# Replacing residues in a nanobody against a MoaF-like domain

A lone arginine sits among the acidic, aromatic and aliphatic side chains of this site on a MoaF-like domain-containing protein from Bacteroidota. The structures and binding effects described here come from prediction, not measurement.

Target: MKKVIFIIMILTTIISCKNQNESKDELTEMEKGRPKETVSLSGKSFEYNYGDYVYEVNFKSETTLHWKCVKGNEKGREADETYSKQKLNNYTLFISWVEEDGLGVSQVINLKNNTVNTFLKIGKEIIPIAGTIHELQKLDE

Starting nanobody: EVQLVESGGGLVQAGESLRLSCAASGSIDHLLLMGWYRQPPGKQREGVAAINFLDLTRYAESVKGRFAISKANAKNTVYLQMNSLRPEDTAVYYCKVWHGNDDYWGQGTQVTVSS

In silico complex, binder last:
């Protein structure tokens, strides 16, 4: 009698733990499938590295950013911009703005692959540039 | 108030060289997109060369390998080095600067290439 009860209790415990683990694992997999970096750029800074030209970009809000050229022909130039965005998926944003000098900027940033693809519009000219994008630490103001 | 001052035109013989300059002043405080255009006698104005703030250049096919565009950002000046000139290069040459959603044109400088 005690041995049979012990076996039944073990079997019940195993079944209960398995069901909890399967349910927990399934929810965990669903949550892990969502890229964390898709929600907002606000409050974050990034390095845009196009090779010969490098920019630091601080997304001050959902509609404003500050950029600074840290390498290239316009090193030391910086400005605030009002930008628009479209979310293409959980890790890809399509962003655009127009600068005071008339330069148009449209770019796709992919935070999963760390890529940036940009069209610069200067009058009737459209210039493609491409590079990498990496988030900067908060202390890197 | 934007001013573009072109210089360097003149009369030369075929095979010779000229260097054109275009200095921008006024409210243009940096060079974003600059170019040279030309108007041959009795023809429409046509693009010759362009350079942007990234130093990317473009040329008309008829001038590739003979002409070179460059700029000096500290002087707000764009240049056109014209080598191996031909009679077909005879035209009024204009610089153009694009800034603030507007096109600005120089007054034009005559280049005449005699055979």
């Amino acid at each position: 009698m005690k041995k049979v009860i012990f076996i039944i209790m073990i079997l019940t415990t195993i079944i209960s733990c398995k069901n909890q683990n399967e349910s927990k694992d399934e929810l965990t997999e669903m949550e892990k499938g969502r890229p964390k970096e898709t929600v907002s750029l606000s409050g974050k800074s990034f390095e845009y590295n196009y090779g010969d030209y490098v920019y630091e970009v601080n997304f001050k809000s959902e509609t404003t950013l500050h950029w600074k050229c840290v390498k290239g022909n316009e090193k030391g130039r910086e400005a605030d911009e009002t930008y628009s965005k479209q979310k293409l998926n959980n890790y890809t944003l399509f962003i655009s703005w127009v600068e005071e000098d008339g330069l148009g900027v449209s770019q796709v940033i992919n935070l999963k692959n760390n890529t940036v693809n940009t069209f610069l519009k200067i009058g009737k000219e459209i210039i493609p540039i491409a590079g990498t994008i990496h988030e900067l630490q908060k202390l890197d103001e | 108030e934007v001013q573009l001052v072109e210089s360097g035109g003149g009369l030369v013989q075929a095979g010779e060289s000229l260097r054109l300059s275009c200095a921008a002043s006024g409210s243009i405080d940096h060079l974003l997109l600059m170019g040279w255009y030309r108007q041959p006698p009795g023809k429409q104005r046509e693009g010759v060369a362009a350079i942007n703030f990234l130093d990317l250049t473009r040329y008309a096919e008829s001038v590739k390998g003979r002409f070179a565009i460059s700029k000096a950002n500290a002087k707000n000046t764009v240049y056109l080095q014209m080598n191996s000139l031909r009679p077909e290069d005879t035209a009024v040459y204009y610089c153009k600067v694009w800034h603030g959603n507007d096109d600005y044109w120089g007054q034009g400088t005559q280049v005449t290439v005699s055979s």

Numbering is sequential along each chain, not by an antibody scheme. Replaced residues are the binder's, and the partners they contact are the target's. The best design so far, initially the starting nanobody, is the working design.

## H30Y/L32V/L54T

Problem: H30 touches target R77 and hydrogen-bonds to D101, L32 contacts D101 and L103, and L54 meets Y53. What does H30Y/L32V/L54T do?

Solution: Predicted binding is greatly reduced, and the design is dropped. No reliable pose emerges, so contacts cannot explain the loss.

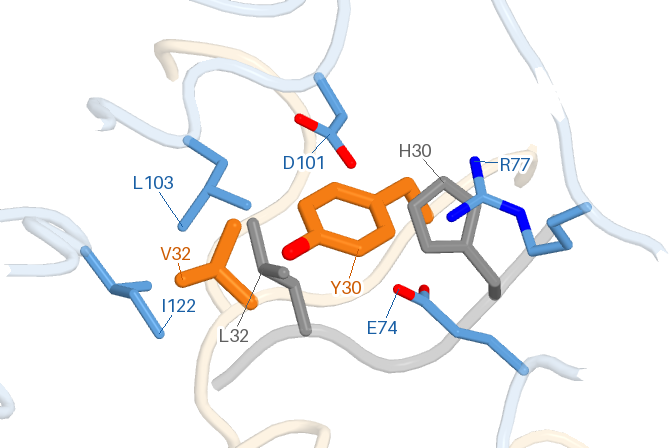
H30Y/L32V is overlaid on the earlier pose near target R77, D101 and L103, with old side chains gray, new ones orange and target residues blue. Dashes in these pictures mark polar contacts in a single prediction; a bond that most other predictions lack is treated as absent in the text.

## H30R

Problem: H30 lies against target R77 and D101. How does H30R alone fare?

Solution: It is computed to be favorable and becomes the working design. R30 forms salt bridges with target E74, E99 and D101, which probably outweigh repulsion from R77. Binder D29 gains a backbone hydrogen bond to R77.

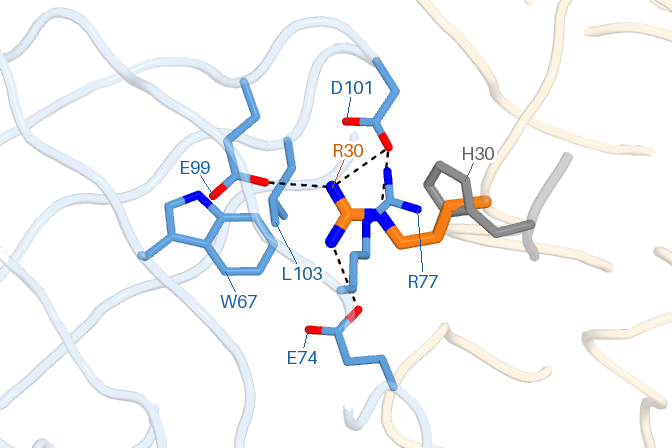
H30R is shown with target E74, R77, E99 and D101.

## R30Q/F53Q/L54K

Problem: R30 pairs with the target's acids, F53 contacts E74, L103, L120 and I122, and L54 meets Y53. What follows from R30Q/F53Q/L54K?

Solution: The set is predicted to be severely damaging and is discarded. The pose is uncertain, but losing both charge pairing and hydrophobic surface is a plausible cause.

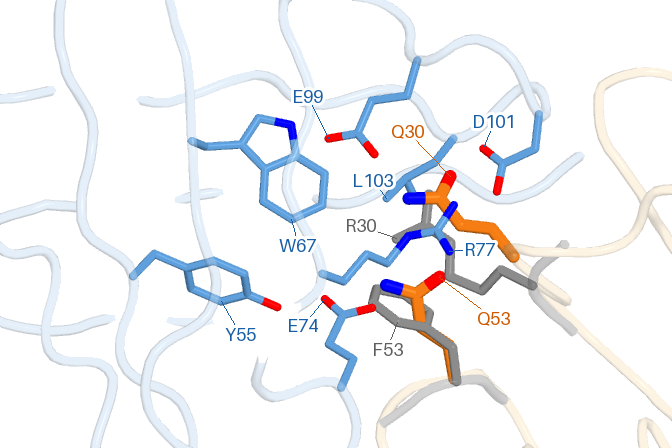
F53Q/R30Q is overlaid on the earlier pose near target E74, E99, D101 and L103.

## N52F

Problem: N52 only grazes target I122 and I127. What does N52F change?

Solution: Predicted binding is essentially unchanged, so N52 stays. The ring rests on I122, E125 and I127, but binder D29 and L33 lose contacts, perhaps offsetting this.

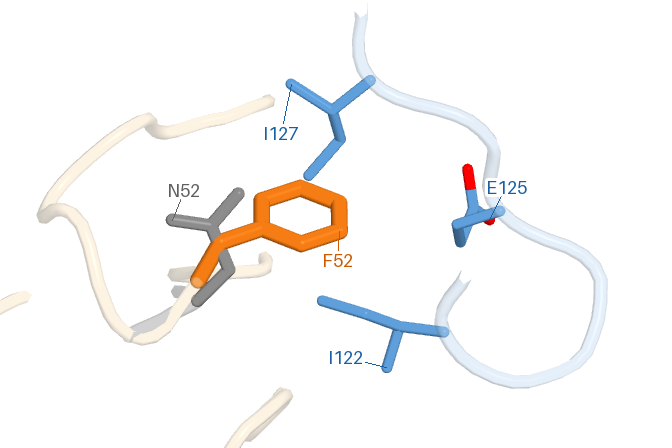
N52F is shown with target I122, E125 and I127.

## G100L

Problem: G100 hydrogen-bonds to target D101, backbone to backbone. How does G100L compare?

Solution: It is predicted to be tolerated, without gain, and is not kept. The bond survives and leucine touches D101, an acid that probably offers it little.

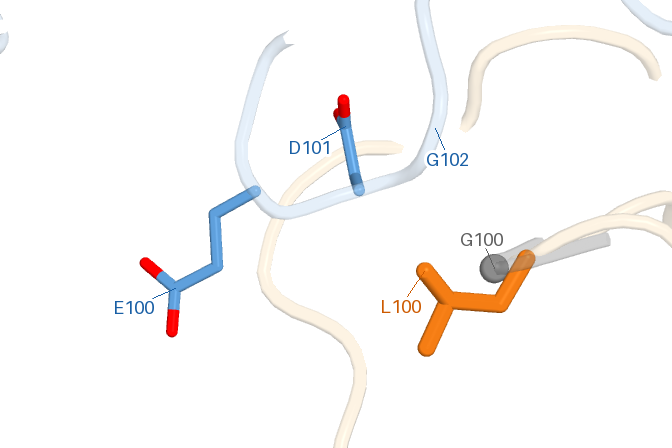
G100L is shown with target E100, D101 and G102.

## L33N/D55G/G100L

Problem: L33 contacts target I122 and E125, D55 hydrogen-bonds to N73, and G100 to D101. What does L33N/D55G/G100L do?

Solution: This design is computed to be highly unfavorable and is dropped, with no dependable pose. Since G100L alone is neutral, suspicion falls on the other replacements.

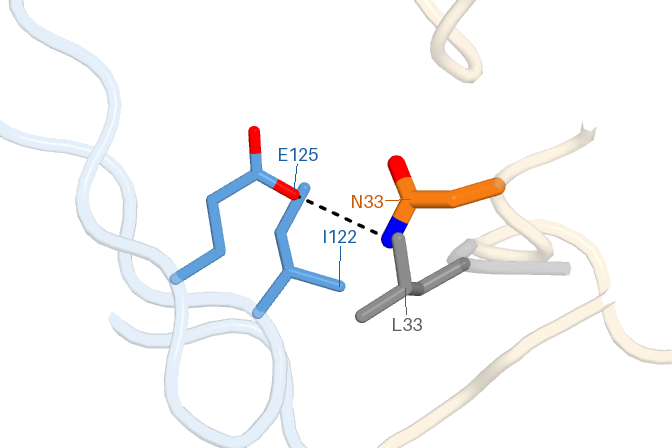
L33N is shown with target I122 and E125.

## L32G/D55E/H99R

Problem: L32 contacts target D101 and L103, D55 bonds to N73, and H99 touches D101. How does L32G/D55E/H99R fare?

Solution: Predicted binding is reduced, and the working design stands. R99 bonds to the D101 backbone, but G32 loses contact and E55 merely touches N73. Binder D29 also loses its salt bridge to R77. Any of these losses could contribute.

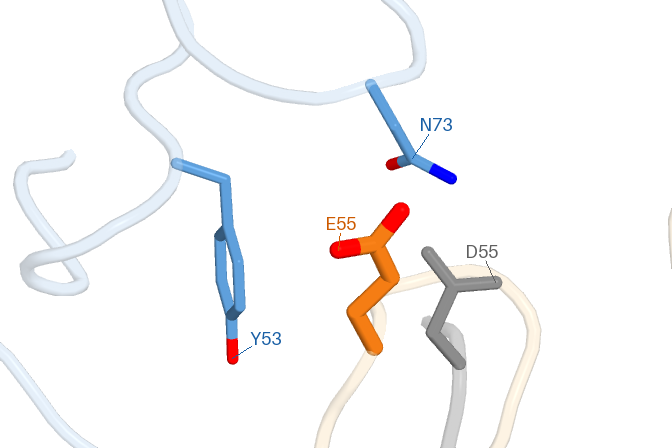
D55E is shown with target Y53 and N73.

## D29F/L32Y/L33E

Problem: D29 pairs with target R77, L32 contacts D101 and L103, and L33 meets I122 and E125. What comes of D29F/L32Y/L33E?

Solution: The combination is predicted to be very damaging and is rejected. F29 touches D101 but cannot form the salt bridge, Y32 makes no lasting contact, and E33 approaches E125, probably repelling it.

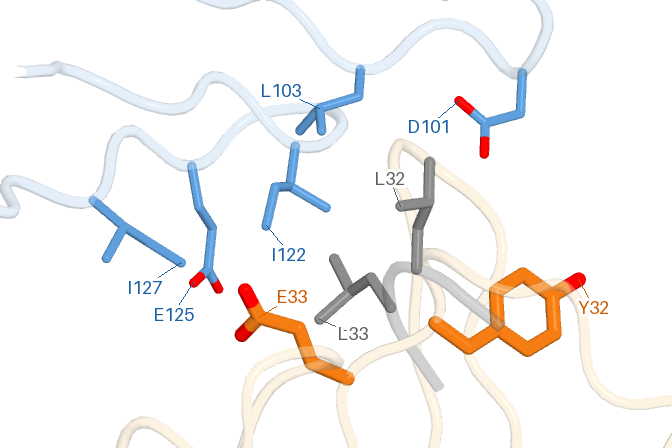
L33E/L32Y is shown with target D101, L103, I122 and E125.

## N52F/R58Q/H99R

Problem: N52 skims target I122 and I127, R58 pairs with E125, and H99 touches D101. What does N52F/R58Q/H99R yield?

Solution: It is computed to be unfavorable and is set aside. F52 packs as before and R99 pairs with target E100, but Q58 hardly reaches E125. That lost salt bridge is a likely cost, though H99R may share responsibility.

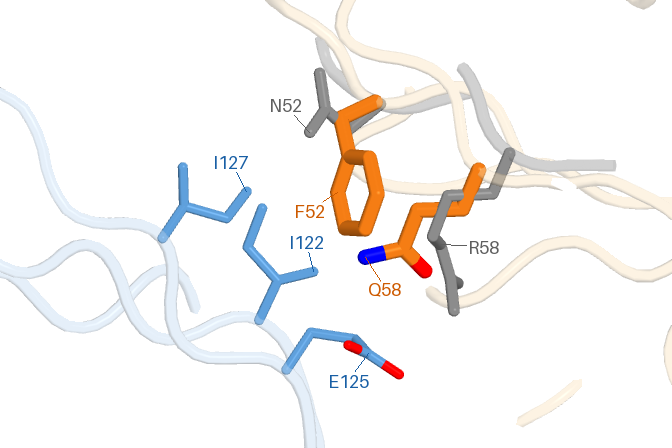
N52F/R58Q is shown with target I122, E125 and I127.

## D29N/L32H/W98Y

Problem: D29 pairs with target R77, L32 contacts D101 and L103, and W98 covers G102, I122 and G123. How does D29N/L32H/W98Y compare?

Solution: Predicted binding is sharply reduced, so none is kept. N29 hydrogen-bonds to R77, H32 bonds to D101, and Y98 retains I122 and G123. Neutralizing position 29 or placing a polar ring against L103 may be costly.

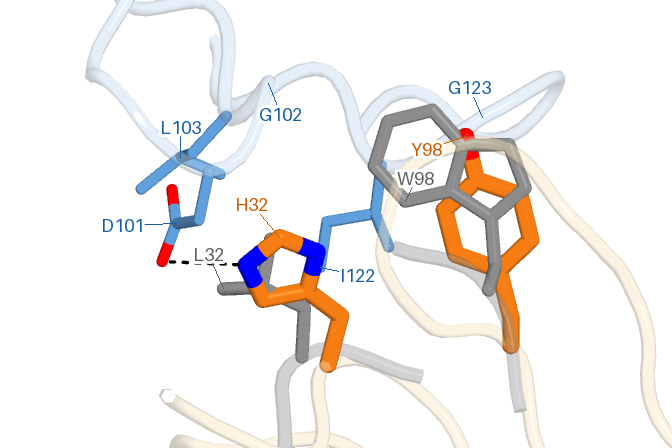
L32H/W98Y is shown with target D101, L103, I122 and G123.

## F53L/L56V/G100Q

Problem: F53 contacts target E74, L103, L120 and I122, L56 brushes I127, and G100 bonds to D101. What does F53L/L56V/G100Q do?

Solution: Predicted binding is improved, making this the working design. L53 keeps a backbone bond to target N73 but sheds packing, and V56 makes no steady contact. Q100 adds a hydrogen bond to the target's E100 backbone, and binder N52 gains one to E125. These bonds may explain the gain, though no replacement is isolated.

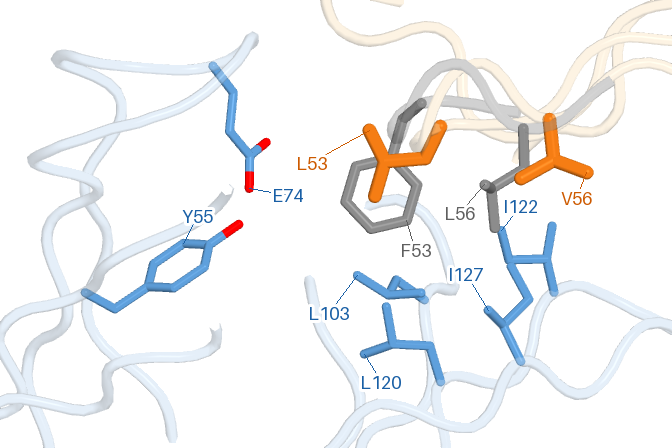
F53L/L56V is shown with target L103, L120, I122 and I127.

## N52F with L53, V56 and Q100

Problem: N52 now bonds to target E125 and touches I127. How does N52F fare here?

Solution: Predicted binding is about the same, and N52 remains. F52 contacts I122, E125 and I127, while binder L54 gains target Y50 and Y55. Lost backbone bonds from binder L53 and L54 may cancel the benefit.

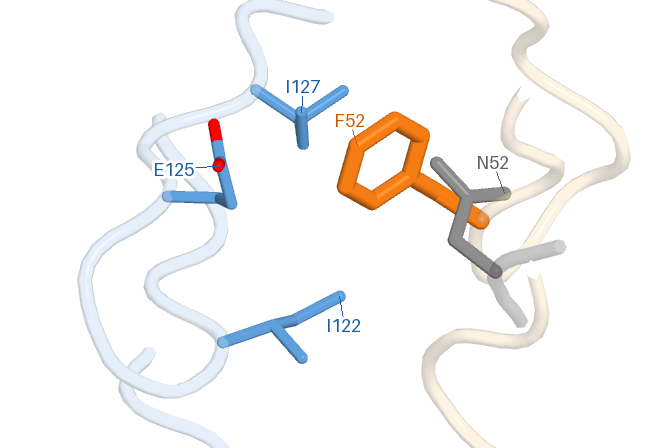
N52F is shown with target I122, E125 and I127.

## D29E/N52K/Q100H

Problem: D29 pairs with target R77, N52 bonds to E125, and Q100 to the E100 and D101 backbone. What follows from D29E/N52K/Q100H?

Solution: The design is computed to be strongly unfavorable and is dropped. K52 pairs with E125, but H100 loses the backbone bonds and E29 leaves R77 for the like-charged target E100. Those changes probably outweigh the new salt bridge.

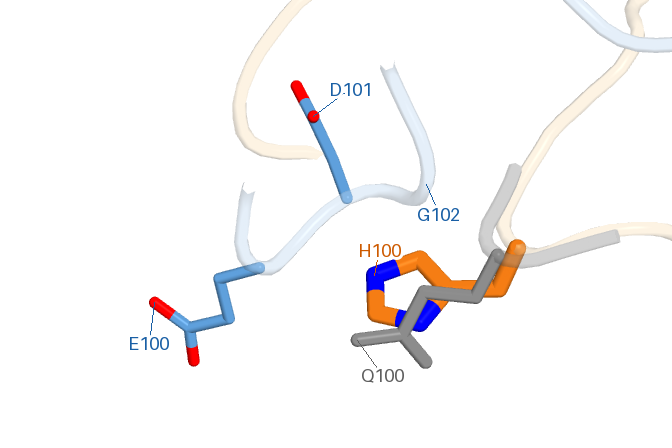
Q100H is shown with target E100, D101 and G102.

## N52F/W98Y/N101E

Problem: N52 bonds to target E125, W98 covers G102, I122 and G123, and N101 has no steady partner. What does N52F/W98Y/N101E yield?

Solution: It is predicted to be advantageous and becomes the working design. F52 packs as before, Y98 holds I122 and G123, and binder E101 takes over G102. Since N52F alone is neutral, the gain probably involves one or both of the others.

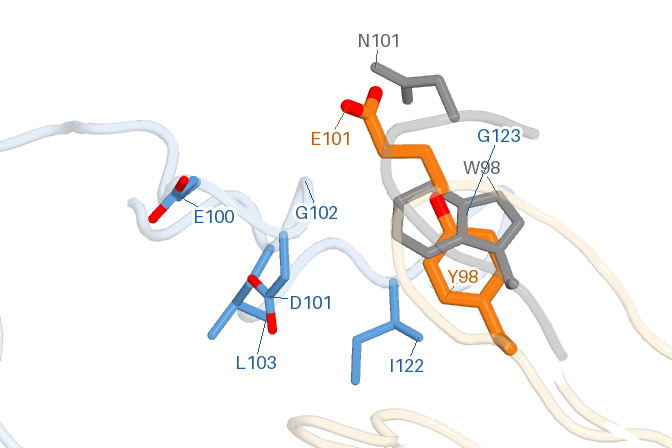
W98Y/N101E is shown with target G102, I122 and G123.

## D29N/F52L/Y98Q

Problem: D29 pairs with target R77, F52 contacts I122, E125 and I127, and Y98 covers I122 and G123. How does D29N/F52L/Y98Q compare?

Solution: Predicted binding is greatly reduced, and the design is discarded. L52 keeps the same partners, but N29 offers only hydrogen bonds and Q98 scarcely reaches the target. The missing charge and ring are plausible causes.

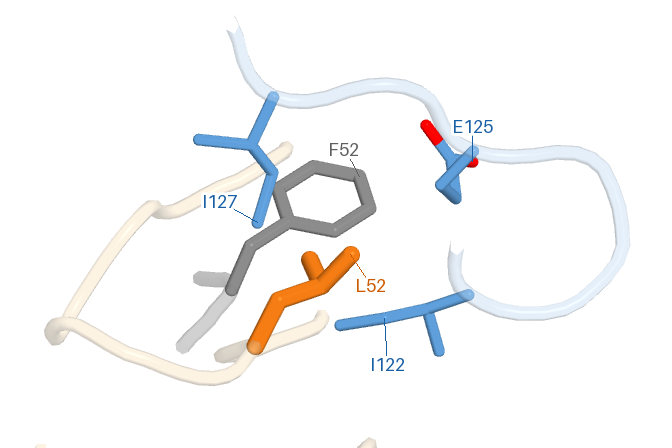
F52L is shown with target I122, E125 and I127.

## F52L/L53K/E101I

Problem: F52 contacts target I122, E125 and I127, L53 touches L103, and E101 touches G102. What does F52L/L53K/E101I do?

Solution: The set is computed to be unfavorable and is not kept. L52 retains its partners, K53 pairs with E74, and I101 makes a backbone bond to target D101. Binder L54 trades target Y50 and Y55 for L120 and I129. The contacts give no clear explanation.

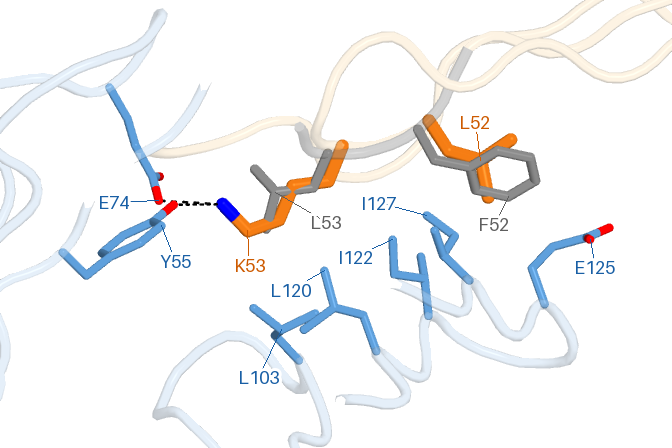
L53K/F52L is shown with target Y55, E74, L103 and I122.

## What this target wants from a binder

The best design carries H30R/N52F/F53L/L56V/W98Y/G100Q/N101E. Its predicted binding is greatly improved over the start, with a confidently modelled interface.

Final nanobody: EVQLVESGGGLVQAGESLRLSCAASGSIDRLLLMGWYRQPPGKQREGVAAIFLLDVTRYAESVKGRFAISKANAKNTVYLQMNSLRPEDTAVYYCKVYHQEDDYWGQGTQVTVSS

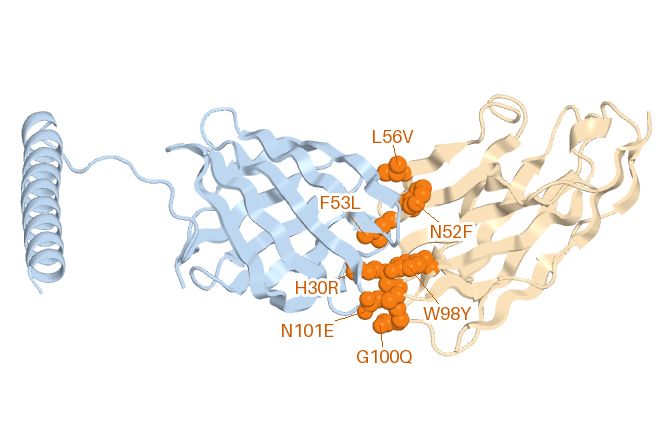
The final complex shows the target in pale blue, the binder in pale orange and the replaced side chains as orange spheres.

The predictions favor matched charges: binder R30 among target E74, E99 and D101, D29 against R77, and R58 against E125. Only H30R is shown to help on its own.

They also favor nonpolar packing, with binder L32 and L53 on target L103, L54 against the tyrosines, and an aromatic residue at 98 over I122 and G123. Binder D55 supplies hydrogen bonds, position 52 accepts asparagine or phenylalanine, and position 100 accepts glycine, leucine or glutamine beside target D101.

The predictions argue against an acid at binder position 33 near target E125, and against replacing D29, L32 or R58, although all these changes occur only in combinations. An added salt bridge elsewhere does not guarantee better predicted binding.